The target is a bacterial ribosomal RNA small subunit methyltransferase E: MHRFFIAPDVLRHDHIALTDEILRHMAVLRLARGAEILLLDGLGNLCHCRIDHLDRKSGSAMVLSRCTQQETAFPVELMQALPKADKMELVLQKGTELGITGFTPLQTSRSVPRLKPERETQRHQRWLRIIREAARQCRRPLLPSLAAIRPLDEALGQCRSELRLMLWEEGSQPLDAVLPERIPAGAAVLIGPEGGFSREEAETARQHGFVPVLFGPRILRSETAGFAAATILQYRYGDLAGRV

The starting binder is a nanobody: QVQLVESGGGVVQPGRSLRLSCAASGSFYNAYIMGWYRQAPGKQRELVASIYTLLDATNYADSVKGRFTISRDNSKNTMYLQMNSLKPEDTAVYYCYAKVRDPLPRGRPRLTDYWGQGTQVTVSS

Co-folded model of the target and the binder:
Amino acid sequence: MHRFFIAPDVLRHDHIALTDEILRHMAVLRLARGAEILLLDGLGNLCHCRIDHLDRKSGSAMVLSRCTQQETAFPVELMQALPKADKMELVLQKGTELGITGFTPLQTSRSVPRLKPERETQRHQRWLRIIREAARQCRRPLLPSLAAIRPLDEALGQCRSELRLMLWEEGSQPLDAVLPERIPAGAAVLIGPEGGFSREEAETARQHGFVPVLFGPRILRSETAGFAAATILQYRYGDLAGRV
Amino acid sequence: QVQLVESGGGVVQPGRSLRLSCAASGSFYNAYIMGWYRQAPGKQRELVASIYTLLDATNYADSVKGRFTISRDNSKNTMYLQMNSLKPEDTAVYYCYAKVRDPLPRGRPRLTDYWGQGTQVTVSS
């Protein structure tokens, strides 16, 4: 049964007008009147619907039943310095599949520069679409959040996660020595750009409680490290261990 | 976890404008929904305007469409409500609202509703 995301205020109606984005997706999937679909608000609410009207410019669905699903993933915030090229898209896609619950893109001294406001808005909307498509494909009912790009110092000061990890070589400890046995309330993972953090940036992160760690003996690329950490944390504390 | 503080309320004549602000502490950048509600004396709290961040979608009550505009400044953790062409019927306490994913020590994380304390808006001649 095909899945589509729609705003919560629209989802509460018994007869739902379909968005242009959904109509375009339905056209690609060749869905017709009478087909059954799932509409989701990305907040854990699902509606099982039947398409009762569908043409090129408009469509609607009737709600047959409603349910809720709770998040099974352990809370993981990925604080990702902006990588080169389109690598952020890989971070978002794979991070969503592997249970990241929030993405915080970072501006650091060695990350790529931010775009002008208009292009930044367009890129943010593109990133939201990548997250939604990844969540549809992996059947994730709660969407991870995506923050606006923030300076590193601001993001560090606003971090509320109990467990705070930074991928950083100097003074690093083995991950097993840092991970608590009891399940923490949540975690933040701080990943630098291709050129790493400056020493000053790393020290600032330590002052905010971020513990330097490495993920094994091989050097991970910036776009790999975040969802690799998510995989480890979801196995240890979350839903990748088969606990539900 | 998140503390919301409204400002910008006051007494104005019909037809005038006000701009409400909501400053947030904590994890406002994690909000899934940001919005404004209002409550007139003797009435239930009602939605005025909201932003659903995961689709970048806005929603407005019919009574304020075309007159009110919700916006946010992500760099300052601040949300705004621009209220134009105010009417006596707009008189109410206005509340800032956010729905945020909270990490909870027990059990699975959940979405939590946060409310400000409210700011009075009075529209009278």

Numbering runs sequentially along each chain, not by an antibody scheme. All structures and binding outcomes here are computed rather than measured.

The nanobody's CDR2 sits by the target's Phe5 to Asp9 and helix residues Gln125 and Arg132. CDR1 lies along the target's Leu143 to Ser145 and reaches Arg150, while CDR3 extends toward Glu71, Thr101 and Ala185. All three loops approach the target's Leu43.

Does Y32Q damage the interface? Yes, predicted binding suffers. In CDR1, Tyr32 rests against the target's Leu43 and Ser145 and hydrogen-bonds to the backbone of Leu143. Glutamine keeps only the Leu43 contact, probably because it lacks the ring's reach and broad face. We keep the starting design as the current lead.

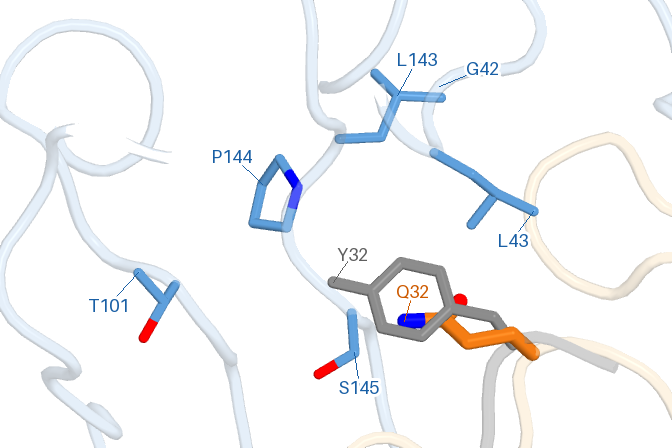
Y32Q near the target's Leu43, Leu143 and Ser145, with the old side chain gray, the new one orange and target residues blue. Throughout, dashed lines are the polar contacts of just the one model drawn; some don't hold up in repeat predictions, and the text doesn't count them.

Would R101K with L111I, both in CDR3, make a stronger or weaker binder? Neither; the prediction is comparable to before. Arg101 forms a salt bridge with the target's Glu71, touches Thr101 and Leu142, and hydrogen-bonds to the Leu143 backbone, whereas lysine only grazes Thr101. At binder position 111, isoleucine loosens leucine's contact with the target's Leu43. The pose shifts too, and the lost contacts do not explain the even result. Neither change is kept.

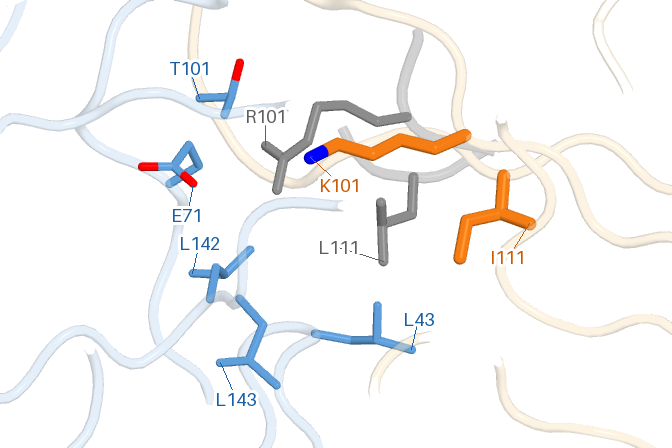
R101K and L111I beside the target's Leu43, Glu71, Thr101, Leu142 and Leu143.

Would we regret ordering L55F? No, it improves predicted binding. Leu55 in CDR2 lies against the target's Phe5, Ile6, Ala7 and Arg132, and phenylalanine extends that footprint to Pro8 and Asp41. The larger ring seems to fill this partly hydrophobic patch better, even though the binder's Tyr52 gives up its hydrogen bond to the Asp41 backbone. This mutant becomes the current lead.

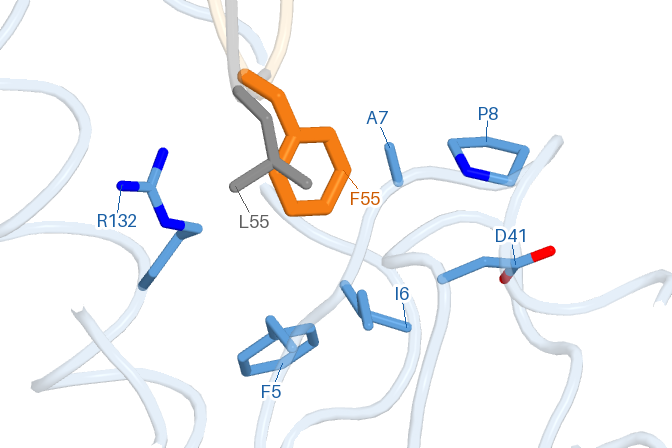
L55F among the target's Phe5 to Pro8, Asp41 and Arg132.

Does L54N, next door, improve complementarity? Yes, modelled binding improves. Like leucine, asparagine touches the target's Leu143 and bonds through its own backbone to Arg132. It loses contact with Gly42 but adds a hydrogen bond to the Pro144 backbone, suggesting that a polar group suits this exposed main chain. The binder's Tyr29 also gains a hydrogen bond to the target's Glu77. We carry Asn54 forward.

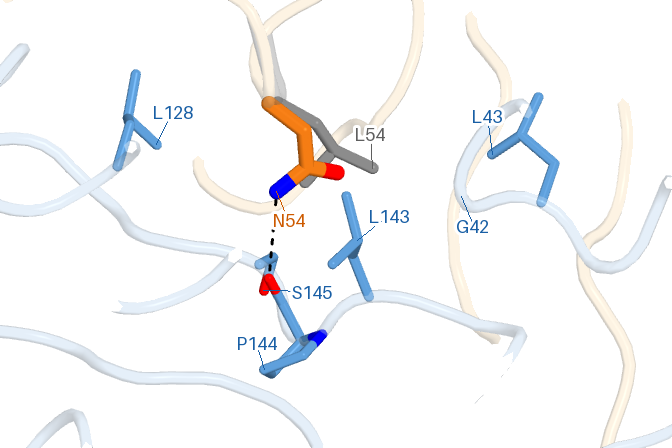
L54N beside the target's Gly42, Leu143 and Pro144.

Would L111P strengthen the grip? No, the predicted grip is far weaker. In the current lead, Leu111 touches both Leu43 and Leu142 of the target, and proline reaches only Leu142. Since isoleucine loosened the Leu43 contact in a mutant that held up, proline's constraint on the CDR3 backbone may be the larger problem. Leucine stays.

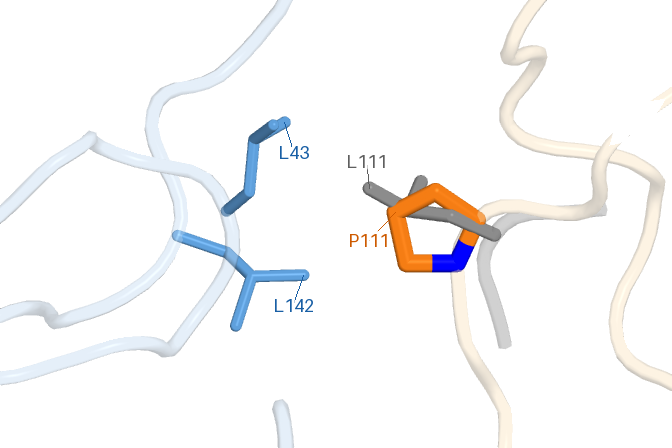
L111P with the target's Leu43 and Leu142.

Do Y32F and L111Y together harm the interface? Yes, predicted binding suffers badly. The mutant cannot be placed reliably on the target, so we have no new contacts to read. Phenylalanine lacks the hydroxyl that Tyr32 can offer the target's Leu143 backbone, and tyrosine may be too bulky where Leu111 meets the target's Leu43 and Leu142. Either could be responsible, and both are dropped.

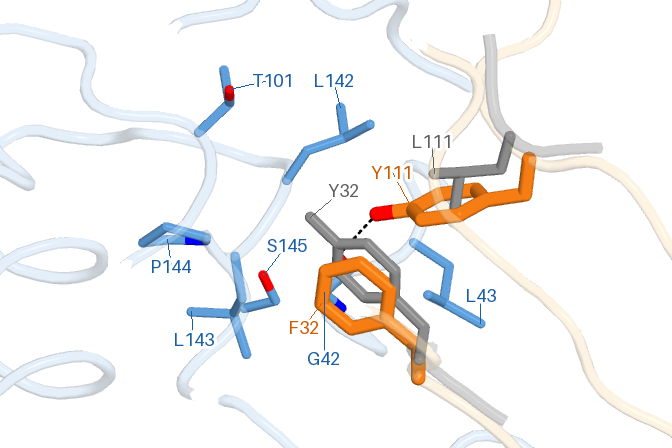
Y32F and L111Y with the target's Leu43 and Leu142 to Ser145.

Is the binder stronger or weaker with R108M? Neither, by the prediction. Arg108 in CDR3 only brushes the target's Gln70, and methionine settles against it more closely. That peripheral contact apparently adds little, and the current lead is unchanged.

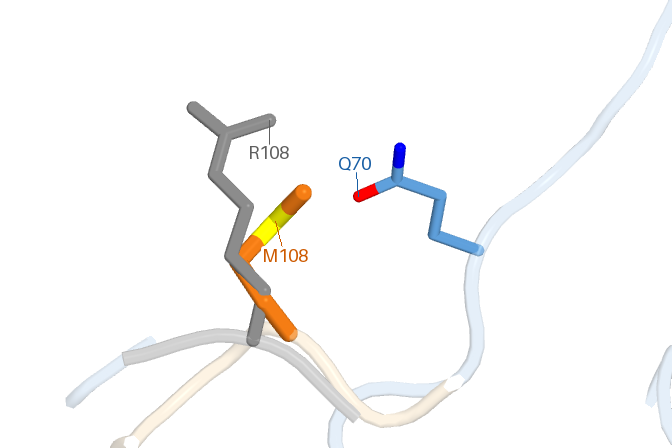
R108M next to the target's Gln70.

Is P109I an order we would regret? No, binding is predicted to improve. Pro109 in CDR3 touches the target's Thr72, while isoleucine lies against Pro75 and Thr101, where a branched hydrophobic side chain plausibly fits better. The binder's Arg101 rearranges as well. It loses its salt bridge to the target's Glu71, but moves away from the like-charged Arg140 and hydrogen-bonds to Ser145 and the Thr101 backbone. This mutant is now the current lead.

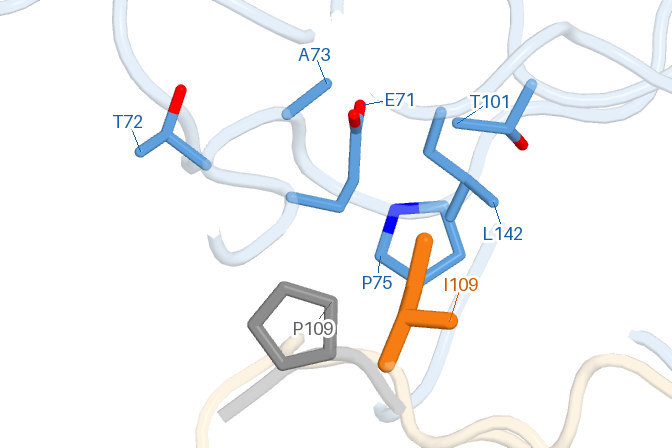
P109I near the target's Thr72, Pro75 and Thr101.

Do Y29F and F55L improve the fit? No, predicted binding falls sharply. Tyr29 in CDR1 hydrogen-bonds to the target's Glu77 and leans on Arg150, whereas phenylalanine finds no lasting contact. Leucine at binder position 55 retains the target's Phe5 to Ala7 but loses Pro8, Asp41 and Arg132. New hydrogen bonds to the target's Asp9 and a restored Glu71 salt bridge do not compensate. The earlier L55F result suggests that the reversal contributes, but we cannot apportion the loss. We keep neither change.

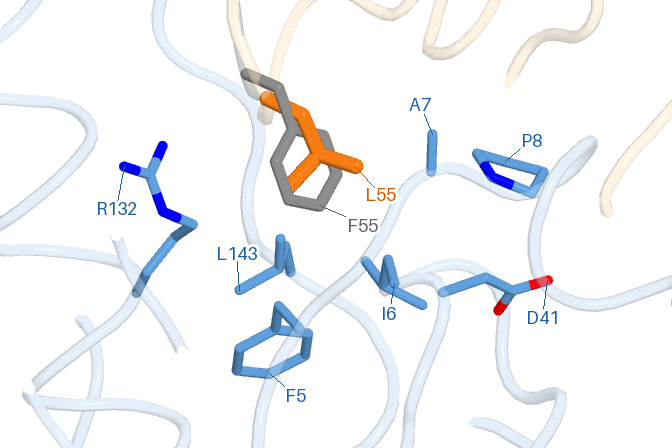
F55L among the target's Phe5 to Pro8, Asp41 and Arg132.

Would Y52R tighten the binder's hold? No, the modelled hold is much weaker. Tyr52 in CDR2 lies against the target's Pro8 and Asp9, and with arginine no dependable binding pose emerges. A positive charge might seem suited to the nearby aspartates, but the flat ring probably supplies a fit that a flexible chain cannot. Tyrosine remains.

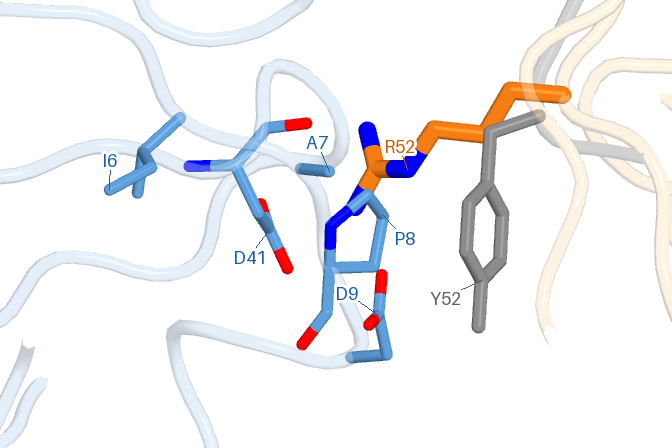
Y52R, laid onto the earlier design's pose, near the target's Pro8, Asp9 and Asp41.

Does R106G damage the interface? No, binding likely holds. Arg106 in CDR3 makes only glancing contact with the target's Ile183, and glycine is similarly marginal against Ile183 and Pro184. The side chain appears dispensable, but removing it brings no gain, so the current lead stands.

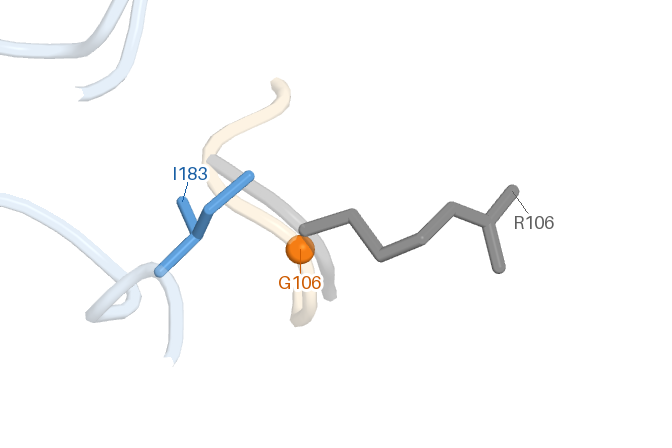
R106G near the target's Ile183.

With N54S and F55M, would you call the binder stronger or weaker? Weaker, in the prediction. Serine preserves the backbone bond to the target's Arg132 but loses asparagine's Leu143 contact and Pro144 hydrogen bond. Methionine still meets the target's Phe5, Ile6 and Arg132, but misses Ala7, Pro8 and Asp41, which the ring covers. Both retreats could matter, and neither change is adopted.

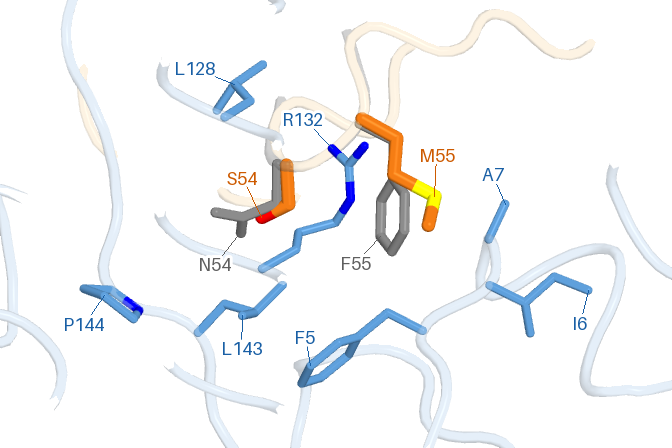
N54S and F55M with the target's Phe5 to Ala7, Arg132, Leu143 and Pro144.

Would we be sorry to have ordered G107R? Probably; predicted binding gets worse. Gly107 in CDR3 skims the target's Ala73 to Pro75 and Ile183 to Ala185, while arginine only brushes Ile183. The binder's Arg101 also loses its hydrogen bond to the target's Ser145. Glycine's small size or flexibility may let the loop lie close here, and we retain it.

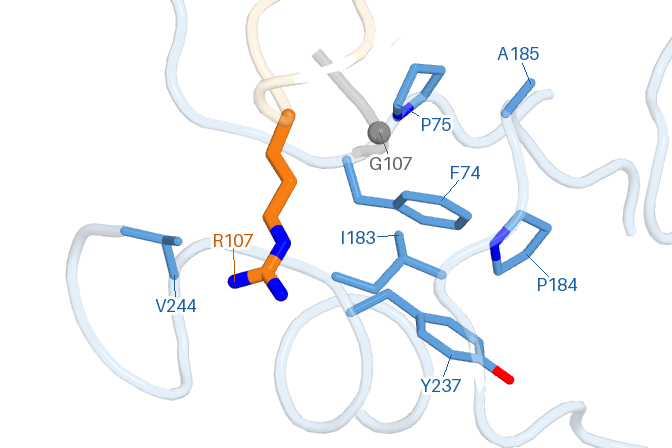
G107R near the target's Phe74, Pro75 and Ile183 to Ala185.

Do N30P and R101L improve complementarity? Yes, computed binding improves. Asn30 in CDR1 by now scarcely meets the target's Ser145, whereas proline nestles against Ser145 and Ala147. Leucine trades Arg101's hydrogen bonds to the target's Thr101 and Ser145 for hydrophobic contact with Leu142. Elsewhere in CDR1, Phe28 gains the target's Arg160 and Ser161, while Tyr29 gives up Arg150 and its Glu77 hydrogen bond and meets Thr101. Closer nonpolar packing may explain the gain, though we cannot credit either change alone. Both enter the current lead.

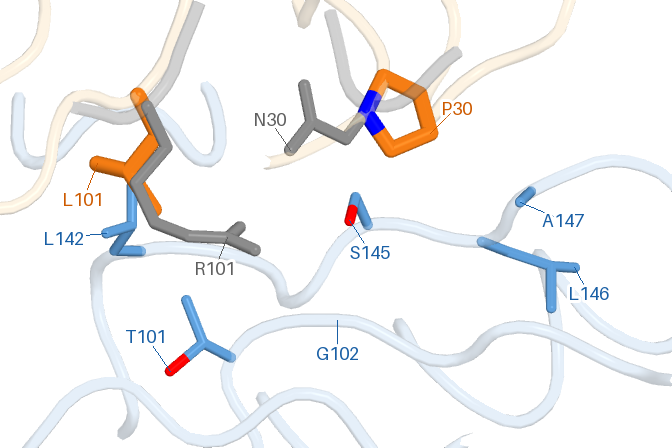
N30P and R101L with the target's Thr101, Leu142, Ser145 and Ala147.

Would S27F strengthen the grip? No, predicted binding stays roughly where it was. Ser27 in CDR1 sits at the fringe, near the target's Gln158 and Arg160, and phenylalanine merely grazes Arg160. The ring seems to find no surface to cover, so we leave it out.

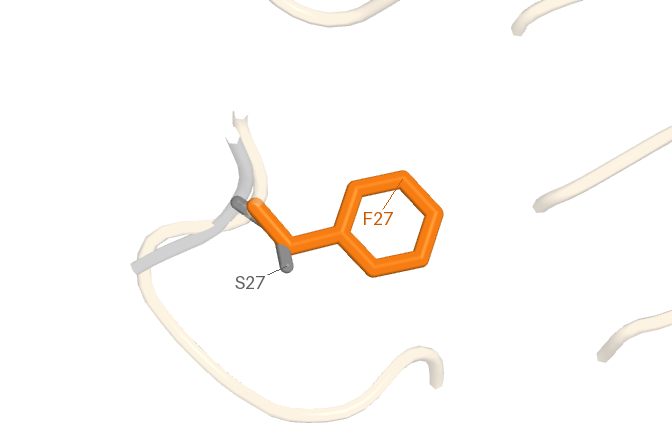
S27F, with no target residue close enough to be drawn.

The best design overall carries N30P, L54N, L55F, R101L and P109I. Its predicted binding is far better than the starting design's, and its interface is modelled with confidence.

Its sequence is: QVQLVESGGGVVQPGRSLRLSCAASGSFYPAYIMGWYRQAPGKQRELVASIYTNFDATNYADSVKGRFTISRDNSKNTMYLQMNSLKPEDTAVYYCYAKVLDPLPRGRIRLTDYWGQGTQVTVSS

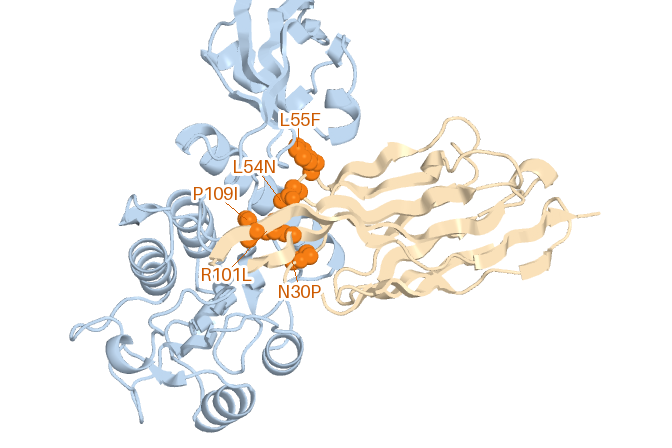
The final complex, with the target pale blue, the binder pale orange and side chains that differ from the start as orange spheres.

So what does this target want? In CDR2, the predictions favor aromatic rings at 52 and 55, covering the target's Phe5 to Asp9, and an asparagine at 54 that can bond to the target's Pro144 backbone. In CDR1, they favor Tyr32, bonded to the target's Leu143 backbone. In CDR3, they favor aliphatic side chains, with Ile109 against the target's Pro75 and Leu111 against Leu43 and Leu142. Pro30 and Leu101 are favored as a pair, and the salt bridge to the target's Glu71 appears unnecessary.

The predictions argue against arginine at binder positions 52 or 107, glutamine at 32, proline at 111 and a return to leucine at 55. The pairs Y32F with L111Y, Y29F with F55L, and N54S with F55M are also disfavored. The changes tried at the binder's fringe, at 27, 106 and 108, leave predicted binding about the same.